An arginine on a helix of the bacterial YcgL domain-containing protein IHBHHGIJ_01484 marked the site where the first two binding loops (CDR1 and CDR2) of a 116-residue nanobody met. Nearby lay a hydrophobic patch, a charged loop and a proline-rich stretch. All structures and effects described here were computed, and none was confirmed by experiment.

Target sequence: MKRICAVYRSSRTEGMYLYVDHQEDLSRVPEDLLKRFGQPQRSMTLVLNAERKLARADVNKVMAEIAEKGFYLQLPPQPESLNPRVVPEADY

Starting nanobody: EVQLVESGGGLVQPGRSLTLSCAASGFPVSTWLVGWYRQAPGKQRELVAAILADVETYADSVKGRFTISRDNAKNSIYLQMNSLRPEDTALYYCAAVAPQEPEYYWGQGTQVTVSS

Co-folded model of the target and the binder:
């Protein structure tokens, strides 16, 4: 299965993102969440499928939550704790 | 000054329940991203649960067993842990992220040990 997703960056919380279905856009995102998220800033459009690798998320979880709830909320990355030399993956 | 103080950890048998509490000061828990992380020996710290505007996020390993909640009047965050397993043994941290300057704030941690 593949899904075209719009990705938004939070204007209030750096490093926090929303993934939504490209056609439905933000229509299924709770209004109170959008208030906390701030003015969504369009970041990119992604084509997701089971083979796609995301830097900080399991693509299957992302697609499942978009299908079920209409959005996937990606939290800000935490700072390193025990492994300070982890090589960064590409951000999405 | 932002402070987070966890409590409620302890030694419990597998299958039992435990509730963790986090008393927050210096910010309102109602408006910040707040949550729980844990770190088992020799492993990286991992997300357990987080809440923002009543949207809850859980790690797959705890979904259905753990519930995050908050009490805005007490400015506190809770983690209800049911059906505990030895794999849940870890130091549990309360965490909060400021909306404008996304710095993680951490408590000191509370130890949960699940053992026969």
């Amino acid at each position: 299965m593949k899904r075209i997703c719009a990705v938004y960056r939070s204007s209030r919380t750096e490093g926090m993102y929303l993934y939504v279905d490209h056609q439905e856009d933000l229509s299924r995102v709770p209004e109170d969440l959008l208030k906390r998220f701030g003015q969504p800033q369009r970041s990119m459009t992604l084509v997701l499928n089971a083979e796609r690798k995301l830097a900080r998320a399991d693509v299957n979880k992302v697609m499942a939550e978009i299908a079920e709830k209409g959005f996937y909320l990606q939290l800000p990355p935490q700072p390193e704790s025990l492994n300070p030399r982890v090589v960064p993956e590409a951000d999405y | 000054e932002v402070q987070l103080v966890e409590s409620g950890g302890g030694l419990v048998q597998p299958g039992r329940s435990l509730t963790l509490s986090c008393a927050a000061s210096g910010f309102p828990v109602s408006t910040w991203l707040v949550g729980w992380y844990r770190q088992a020996p020799g492993k990286q710290r991992e997300l357990v649960a987080a809440i923002l505007a009543d949207v809850e996020t859980y790690a797959d390993s705890v979904k259905g067993r753990f519930t995050i909640s908050r009490d805005n009047a007490k400015n506190s965050i809770y983690l209800q842990m049911n059906s505990l397993r030895p794999e849940d043994t870890a130091l549990y941290y309360c965490a909060a992220v400021a909306p404008q300057e996304p710095e993680y704030y951490w408590g000191q941690g509370t130890q949960v040990t699940v053992s026969s």

Numbering is sequential along each chain and follows no antibody scheme. The target's arginine, Arg36, lay against binder Thr31, Leu52 and Ala53. CDR3 reached target Arg12 to Glu14 and, with the framework, covered target Leu75 to Pro79. Each step made replacements in the parent, the best nanobody up to that point.

## Step 1: Position 100

Glutamine 100 to aspartate altered a CDR3 residue that shared a backbone hydrogen bond with target Arg12. The variant was predicted to bind far worse and could not be placed reliably. The contacts did not explain this, since an acid would ordinarily suit a neighboring arginine.

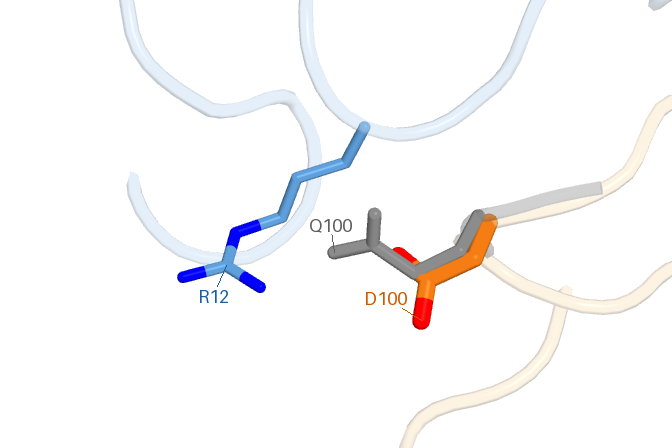
Glutamine 100 to aspartate on the parent's pose near target Arg12, with the old side chain gray, the new one orange and target residues blue. Here and below, any dashes link polar atoms that lie close in one sampled model; the description keeps to bonds found in a majority of the models.

## Step 2: Position 97

Valine 97 to arginine changed a CDR3 residue that only grazed target Thr13 and Pro76. The calculation disfavored it. No dependable arrangement emerged to show how the long, charged side chain would sit.

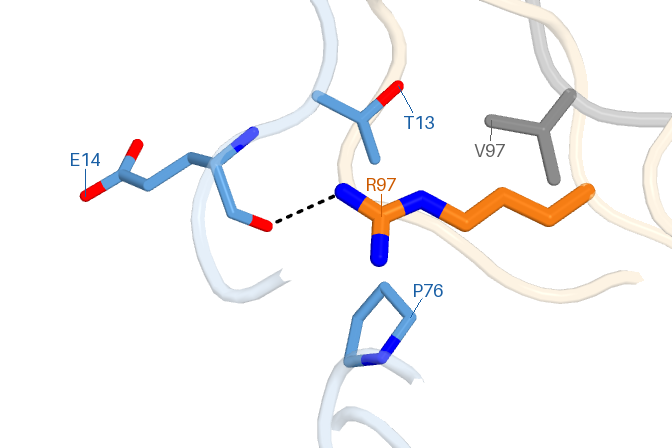
Valine 97 to arginine beside target Thr13, Glu14 and Pro76.

## Step 3: Positions 30 and 33

In CDR1, serine 30 to aspartate accompanied leucine 33 to asparagine. The serine had brushed target Arg36, while the leucine rested on target Leu75 and Pro76. The pair was predicted to impair binding, and its placement was uncertain. Lost hydrophobic contact was a plausible cause, although neither replacement was isolated.

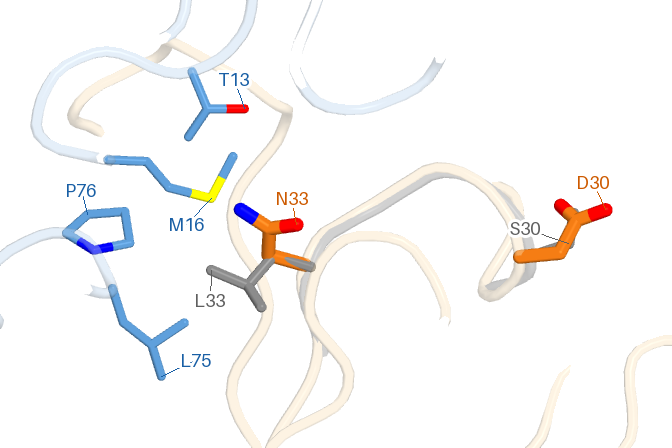
Serine 30 to aspartate and leucine 33 to asparagine on the parent's pose, near target Leu75 and Pro76.

## Step 4: Position 99

Proline 99 to asparagine replaced a CDR3 residue whose backbone hydrogen-bonded to that of target Thr13. Predicted binding was essentially unchanged. The asparagine only skimmed target Arg12 and Thr13, and binder Thr31 lost its packing against target Arg36, suggesting that neither original contact was indispensable.

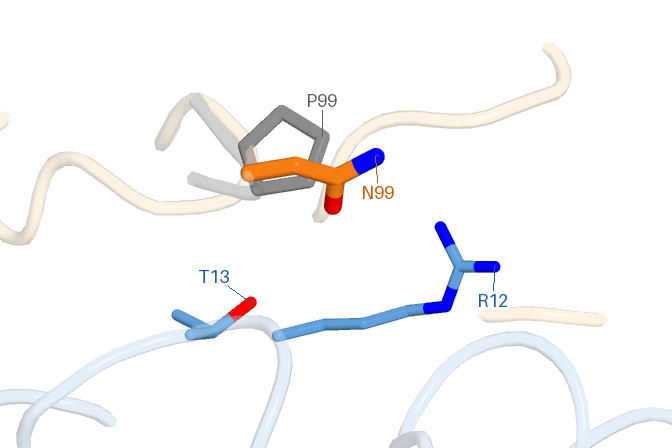
Proline 99 to asparagine beside target Arg12 and Thr13.

## Step 5: Positions 33 and 53

Leucine 33 to histidine, facing target Leu75 and Pro76, came with alanine 53 to isoleucine in CDR2, facing target Asp32, Leu33 and Arg36. The calculation strongly disfavored the combination and gave no trustworthy complex. A polar ring on a nonpolar surface, crowding against the helix, or both may have been responsible.

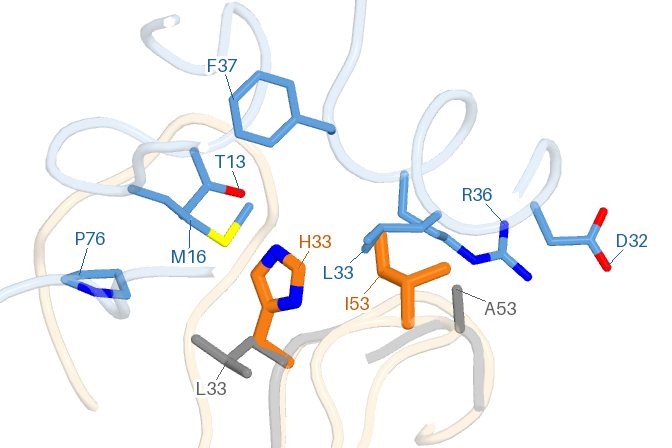
Leucine 33 to histidine and alanine 53 to isoleucine on the parent's pose, near target Asp32, Leu33, Arg36 and Pro76.

## Step 6: Position 55

Valine 55 to leucine lengthened a CDR2 side chain lying against target Leu33 and Phe71. The variant was predicted to bind worse. Its contacts were unresolved, but because both residues are hydrophobic, shape was the likelier difficulty.

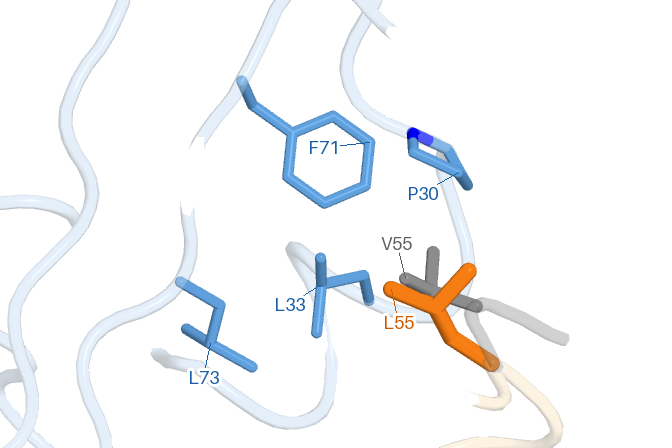
Valine 55 to leucine among target Pro30, Leu33, Phe71 and Leu73.

## Step 7: Positions 50 and 104

Alanine 50 to phenylalanine in CDR2 was paired with tyrosine 104 to isoleucine in CDR3. The alanine had scarcely reached target Leu75, whereas the tyrosine lay along target Pro76 to Pro79 and hydrogen-bonded to the Pro76 backbone. The pair was predicted to impair binding severely, leaving no reliable geometry. Aromatic rings pack well against prolines, so losing one may have been costly, as may the added bulk at position 50.

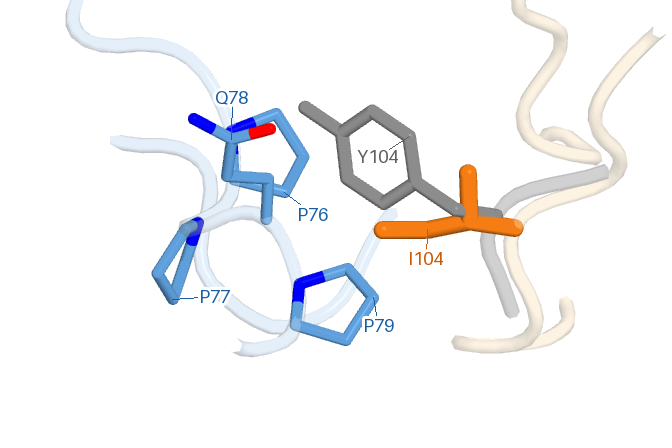
Tyrosine 104 to isoleucine on the parent's pose, along target Pro76 to Pro79.

## Step 8: Positions 99 and 100

Proline 99 to tryptophan and glutamine 100 to aspartate changed residues with backbone hydrogen bonds to target Thr13 and Arg12, respectively. The calculation was indifferent, and the parent was kept. The tryptophan leaned on target Arg12 and Arg36, while the aspartate hardly met Arg12. The new packing may have offset the penalty of aspartate alone in step 1.

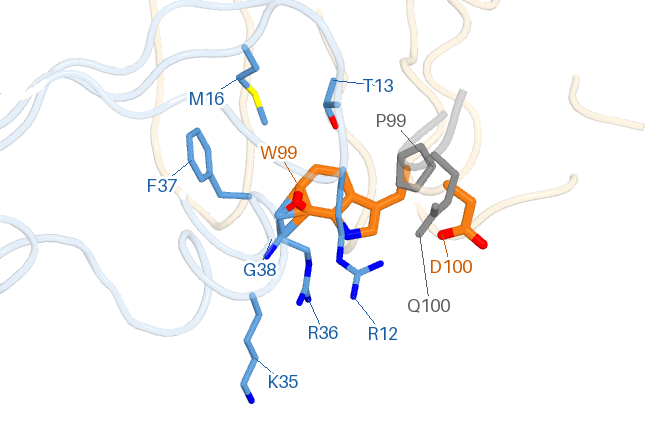
Proline 99 to tryptophan and glutamine 100 to aspartate near target Arg12, Thr13 and Arg36.

## Step 9: Positions 53 and 100

Alanine 53 to methionine, against target Asp32, Leu33 and Arg36, was combined with glutamine 100 to proline, at the backbone bond to target Arg12. This variant was predicted to bind far worse, with no settled position. Methionine may have crowded the helix, and proline cannot donate a backbone hydrogen bond, but their effects were not separable.

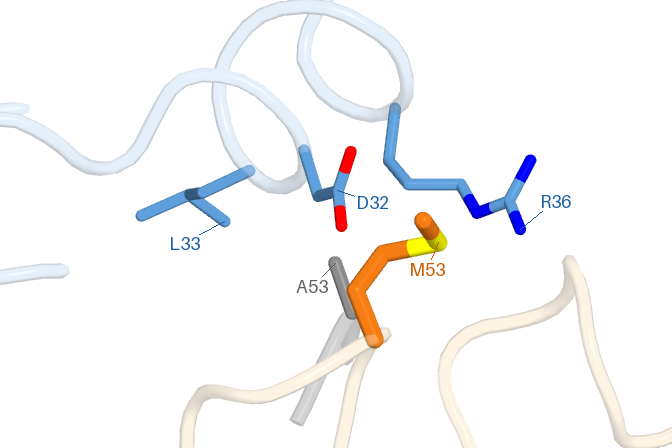
Alanine 53 to methionine on the parent's pose, facing target Asp32, Leu33 and Arg36.

## Step 10: Position 53

Alanine 53 to tyrosine put a ring where a methyl group had met target Asp32, Leu33 and Arg36. It was disfavored by the calculation. Although the new contacts were undetermined, this single replacement suggested limited room against the helix, consistent with steps 5 and 9.

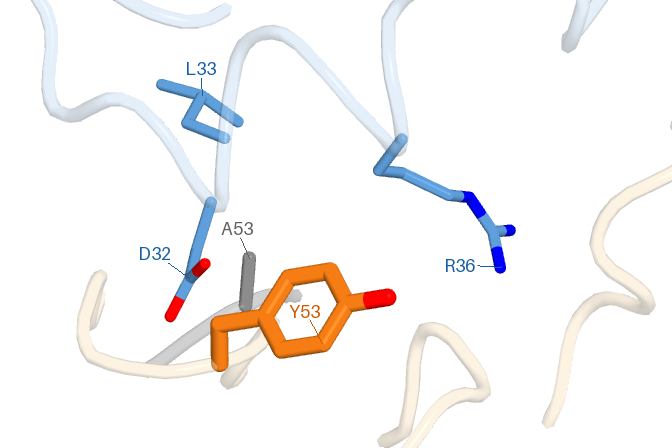
Alanine 53 to tyrosine facing target Asp32, Leu33 and Arg36.

## Step 11: Position 33

Leucine 33 to tyrosine enlarged the CDR1 residue resting on target Leu75 and Pro76. The replacement was predicted to impair binding, and the complex was poorly defined. Together with steps 3 and 5, it pointed to a preference for a medium-sized aliphatic side chain.

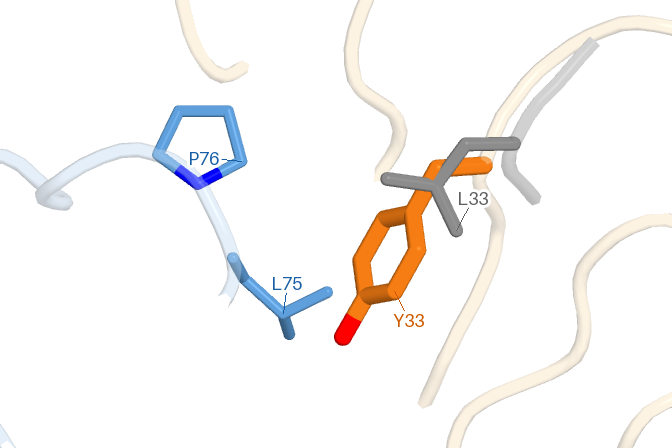
Leucine 33 to tyrosine beside target Leu75 and Pro76.

## Step 12: Position 54

Aspartate 54 to serine changed a CDR2 residue with no consistent target contact. The variant was predicted to bind far better and became the parent. Ser54 hydrogen-bonded to target Asp32 through both backbone and side chain. A small neutral donor probably suited this acid, which the former aspartate would have repelled.

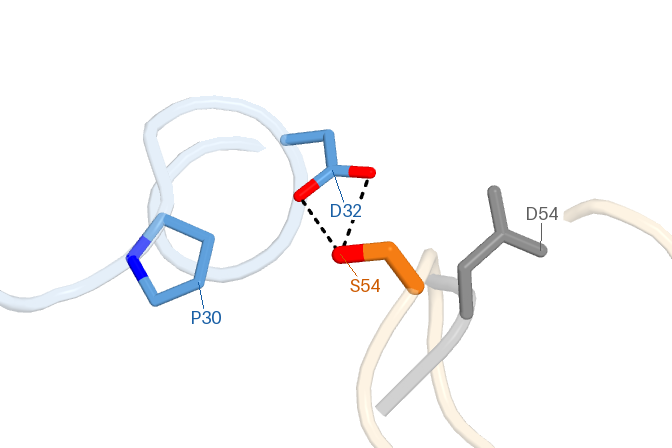
Aspartate 54 to serine near target Pro30 and Asp32.

## Step 13: Position 100

Glutamine 100 to aspartate recurred in the new parent, where the glutamine both lay against target Arg12 and shared a backbone bond with it. Predicted binding stayed level, and the replacement was not retained. A salt bridge to Arg12 took the place of those contacts, perhaps an even trade, while binder Thr31 exchanged packing for a backbone hydrogen bond to target Arg36. The contrast with step 1 showed that the effect depended on the parent.

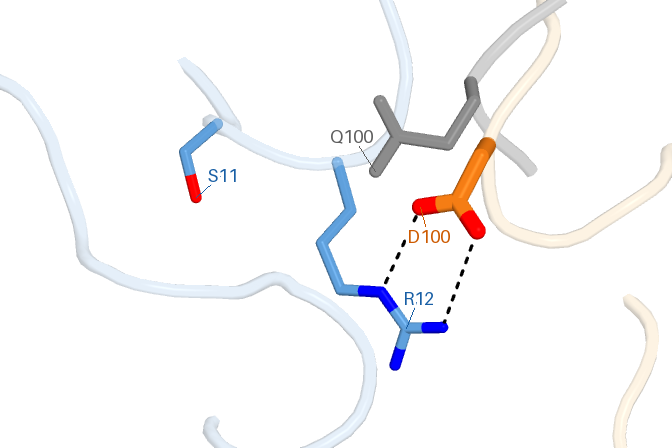
Glutamine 100 to aspartate beside target Ser11 and Arg12.

## Step 14: Position 99

Proline 99 to leucine replaced a residue that by now touched target Arg12 and Thr13 only lightly. It was favored by the calculation and carried forward. Leu99 nestled against target Arg12 and Arg36, probably using their aliphatic stems, and made a backbone hydrogen bond to target Thr13.

Elsewhere, binder Glu56 gained a backbone hydrogen bond to target Lys69, binder Lys63 a salt bridge with target Glu68, and binder Pro102 contact with target Thr13. Binder Gln100 lost its backbone bond. The benefit may therefore have been spread across the interface.

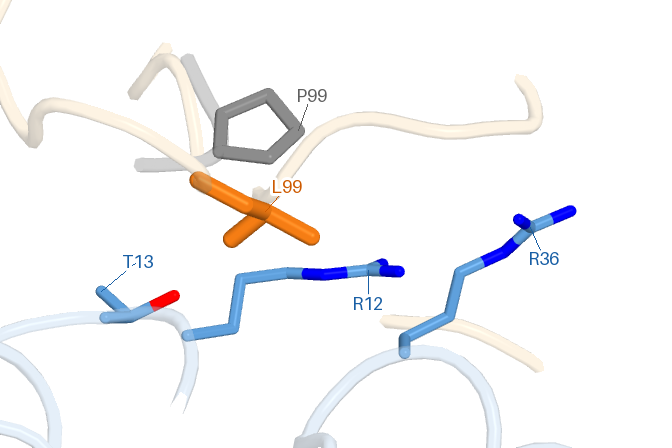
Proline 99 to leucine among target Arg12, Thr13 and Arg36.

## Step 15: Position 52

Leucine 52 to isoleucine moved the branch point of a CDR2 side chain touching target Met16, Leu33 and Arg36. The variant was predicted to bind worse. Isoleucine kept the other contacts but lost target Leu33, and binder Leu99 no longer rested on target Arg12. Leucine's shape apparently filled this patch better.

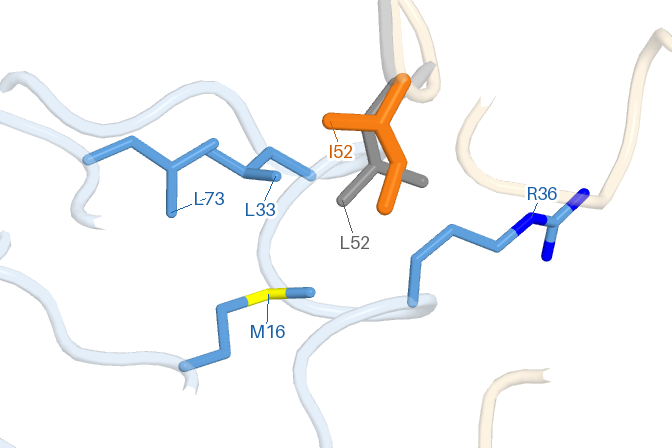
Leucine 52 to isoleucine among target Met16, Leu33, Arg36 and Leu73.

## Step 16: Position 55

Valine 55 to isoleucine added a carbon to a side chain now contacting target Pro30, Leu33 and Phe71. The calculation disfavored it. The contacts were unchanged and offered no explanation, though the similar result with leucine suggested a space sized for valine.

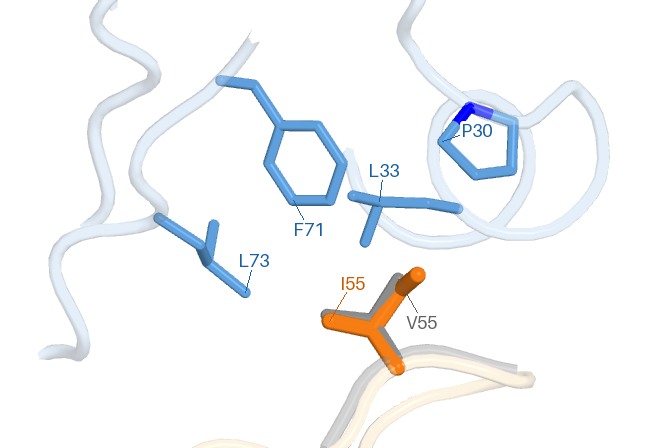
Valine 55 to isoleucine among target Pro30, Leu33, Phe71 and Leu73.

## Step 17: Positions 97 and 100

Valine 97 to arginine, at the fringe of target Pro76, joined glutamine 100 to aspartate, against target Arg12. Predicted binding was about the same, so the parent stood. Arg97 settled on Pro76, while Asp100 made little contact with Arg12. Binder Thr57 took over from binder Leu47 on target Leu75, and the contacts recently gained by binder Glu56 and Pro102 disappeared. Gains and losses may have cancelled.

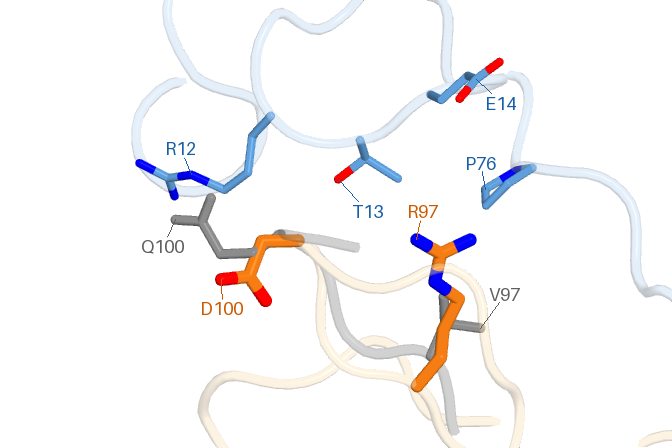
Valine 97 to arginine and glutamine 100 to aspartate near target Arg12, Glu14 and Pro76.

## Step 18: Positions 58 and 100

Tyrosine 58 to phenylalanine in CDR2 came with glutamine 100 to aspartate. The tyrosine had a backbone hydrogen bond to target Lys61, and the glutamine lay against target Arg12. The pair was predicted to improve binding, and both entered the parent. Phe58 kept the backbone bond, while Asp100 kept the packing and added a salt bridge to Arg12. That charge pairing may have helped, but neither replacement was tested alone in this parent.

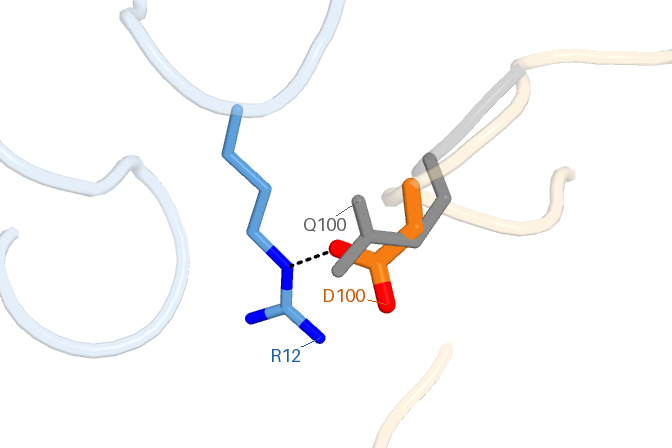
Glutamine 100 to aspartate beside target Arg12.

## Step 19: Positions 99 and 104

Leucine 99 to proline, at the contact with target Arg12, Thr13 and Arg36, accompanied tyrosine 104 to leucine, along target Pro76 to Pro79. The variant was predicted to bind far worse and had no credible placement. Reversing step 14 probably contributed, and losing the tyrosine's ring and hydroxyl may have added to the cost.

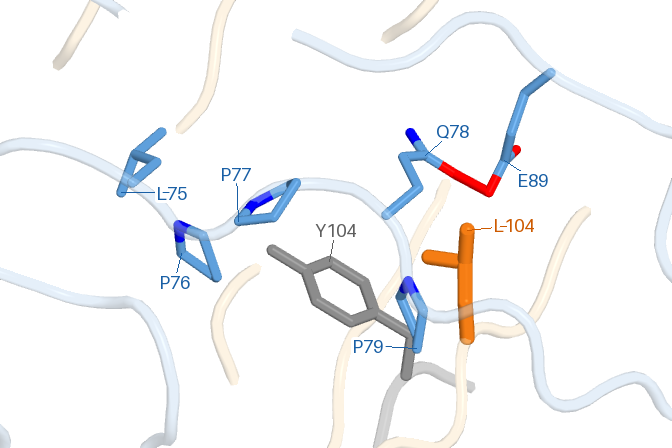
Tyrosine 104 to leucine along target Leu75 to Pro79.

## The resulting interface

The best design came from step 18 and was predicted to bind far better than the start, with a confidently modelled interface. It carried aspartate 54 to serine, tyrosine 58 to phenylalanine, proline 99 to leucine and glutamine 100 to aspartate.

Final nanobody: EVQLVESGGGLVQPGRSLTLSCAASGFPVSTWLVGWYRQAPGKQRELVAAILASVETFADSVKGRFTISRDNAKNSIYLQMNSLRPEDTALYYCAAVALDEPEYYWGQGTQVTVSS

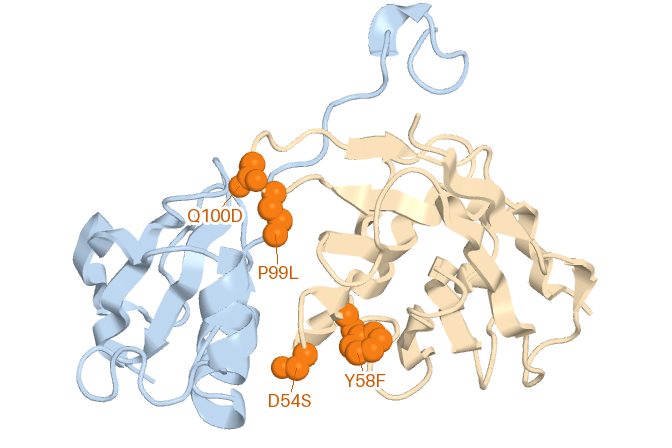
The final complex, with the target pale blue, the binder pale orange and side chains differing from the start as orange spheres.

Around the target helix bearing Asp32, Leu33 and Arg36, the predictions favored a closely fitted CDR2: leucine at 52, alanine at 53, valine at 55 and, most clearly, a small neutral hydrogen-bond donor at 54. In CDR3 they favored leucine at 99, spanning target Arg12 and Arg36. Aspartate at 100 was part of a gain only alongside binder Phe58 and Leu99.

On the target's proline-rich stretch, the predictions favored keeping binder Leu33 and Tyr104, although the tyrosine was replaced only in pairs. Framework Tyr37, Arg45, Leu47 and Trp106 also covered this stretch, and binder Asp60 and Lys63 paired with target Lys61 and Glu68, but none of these was varied. The calculations argued against an acid at binder position 54, bulk at 53, polar or aromatic residues at 33, and even conservative changes of shape at 52 and 55.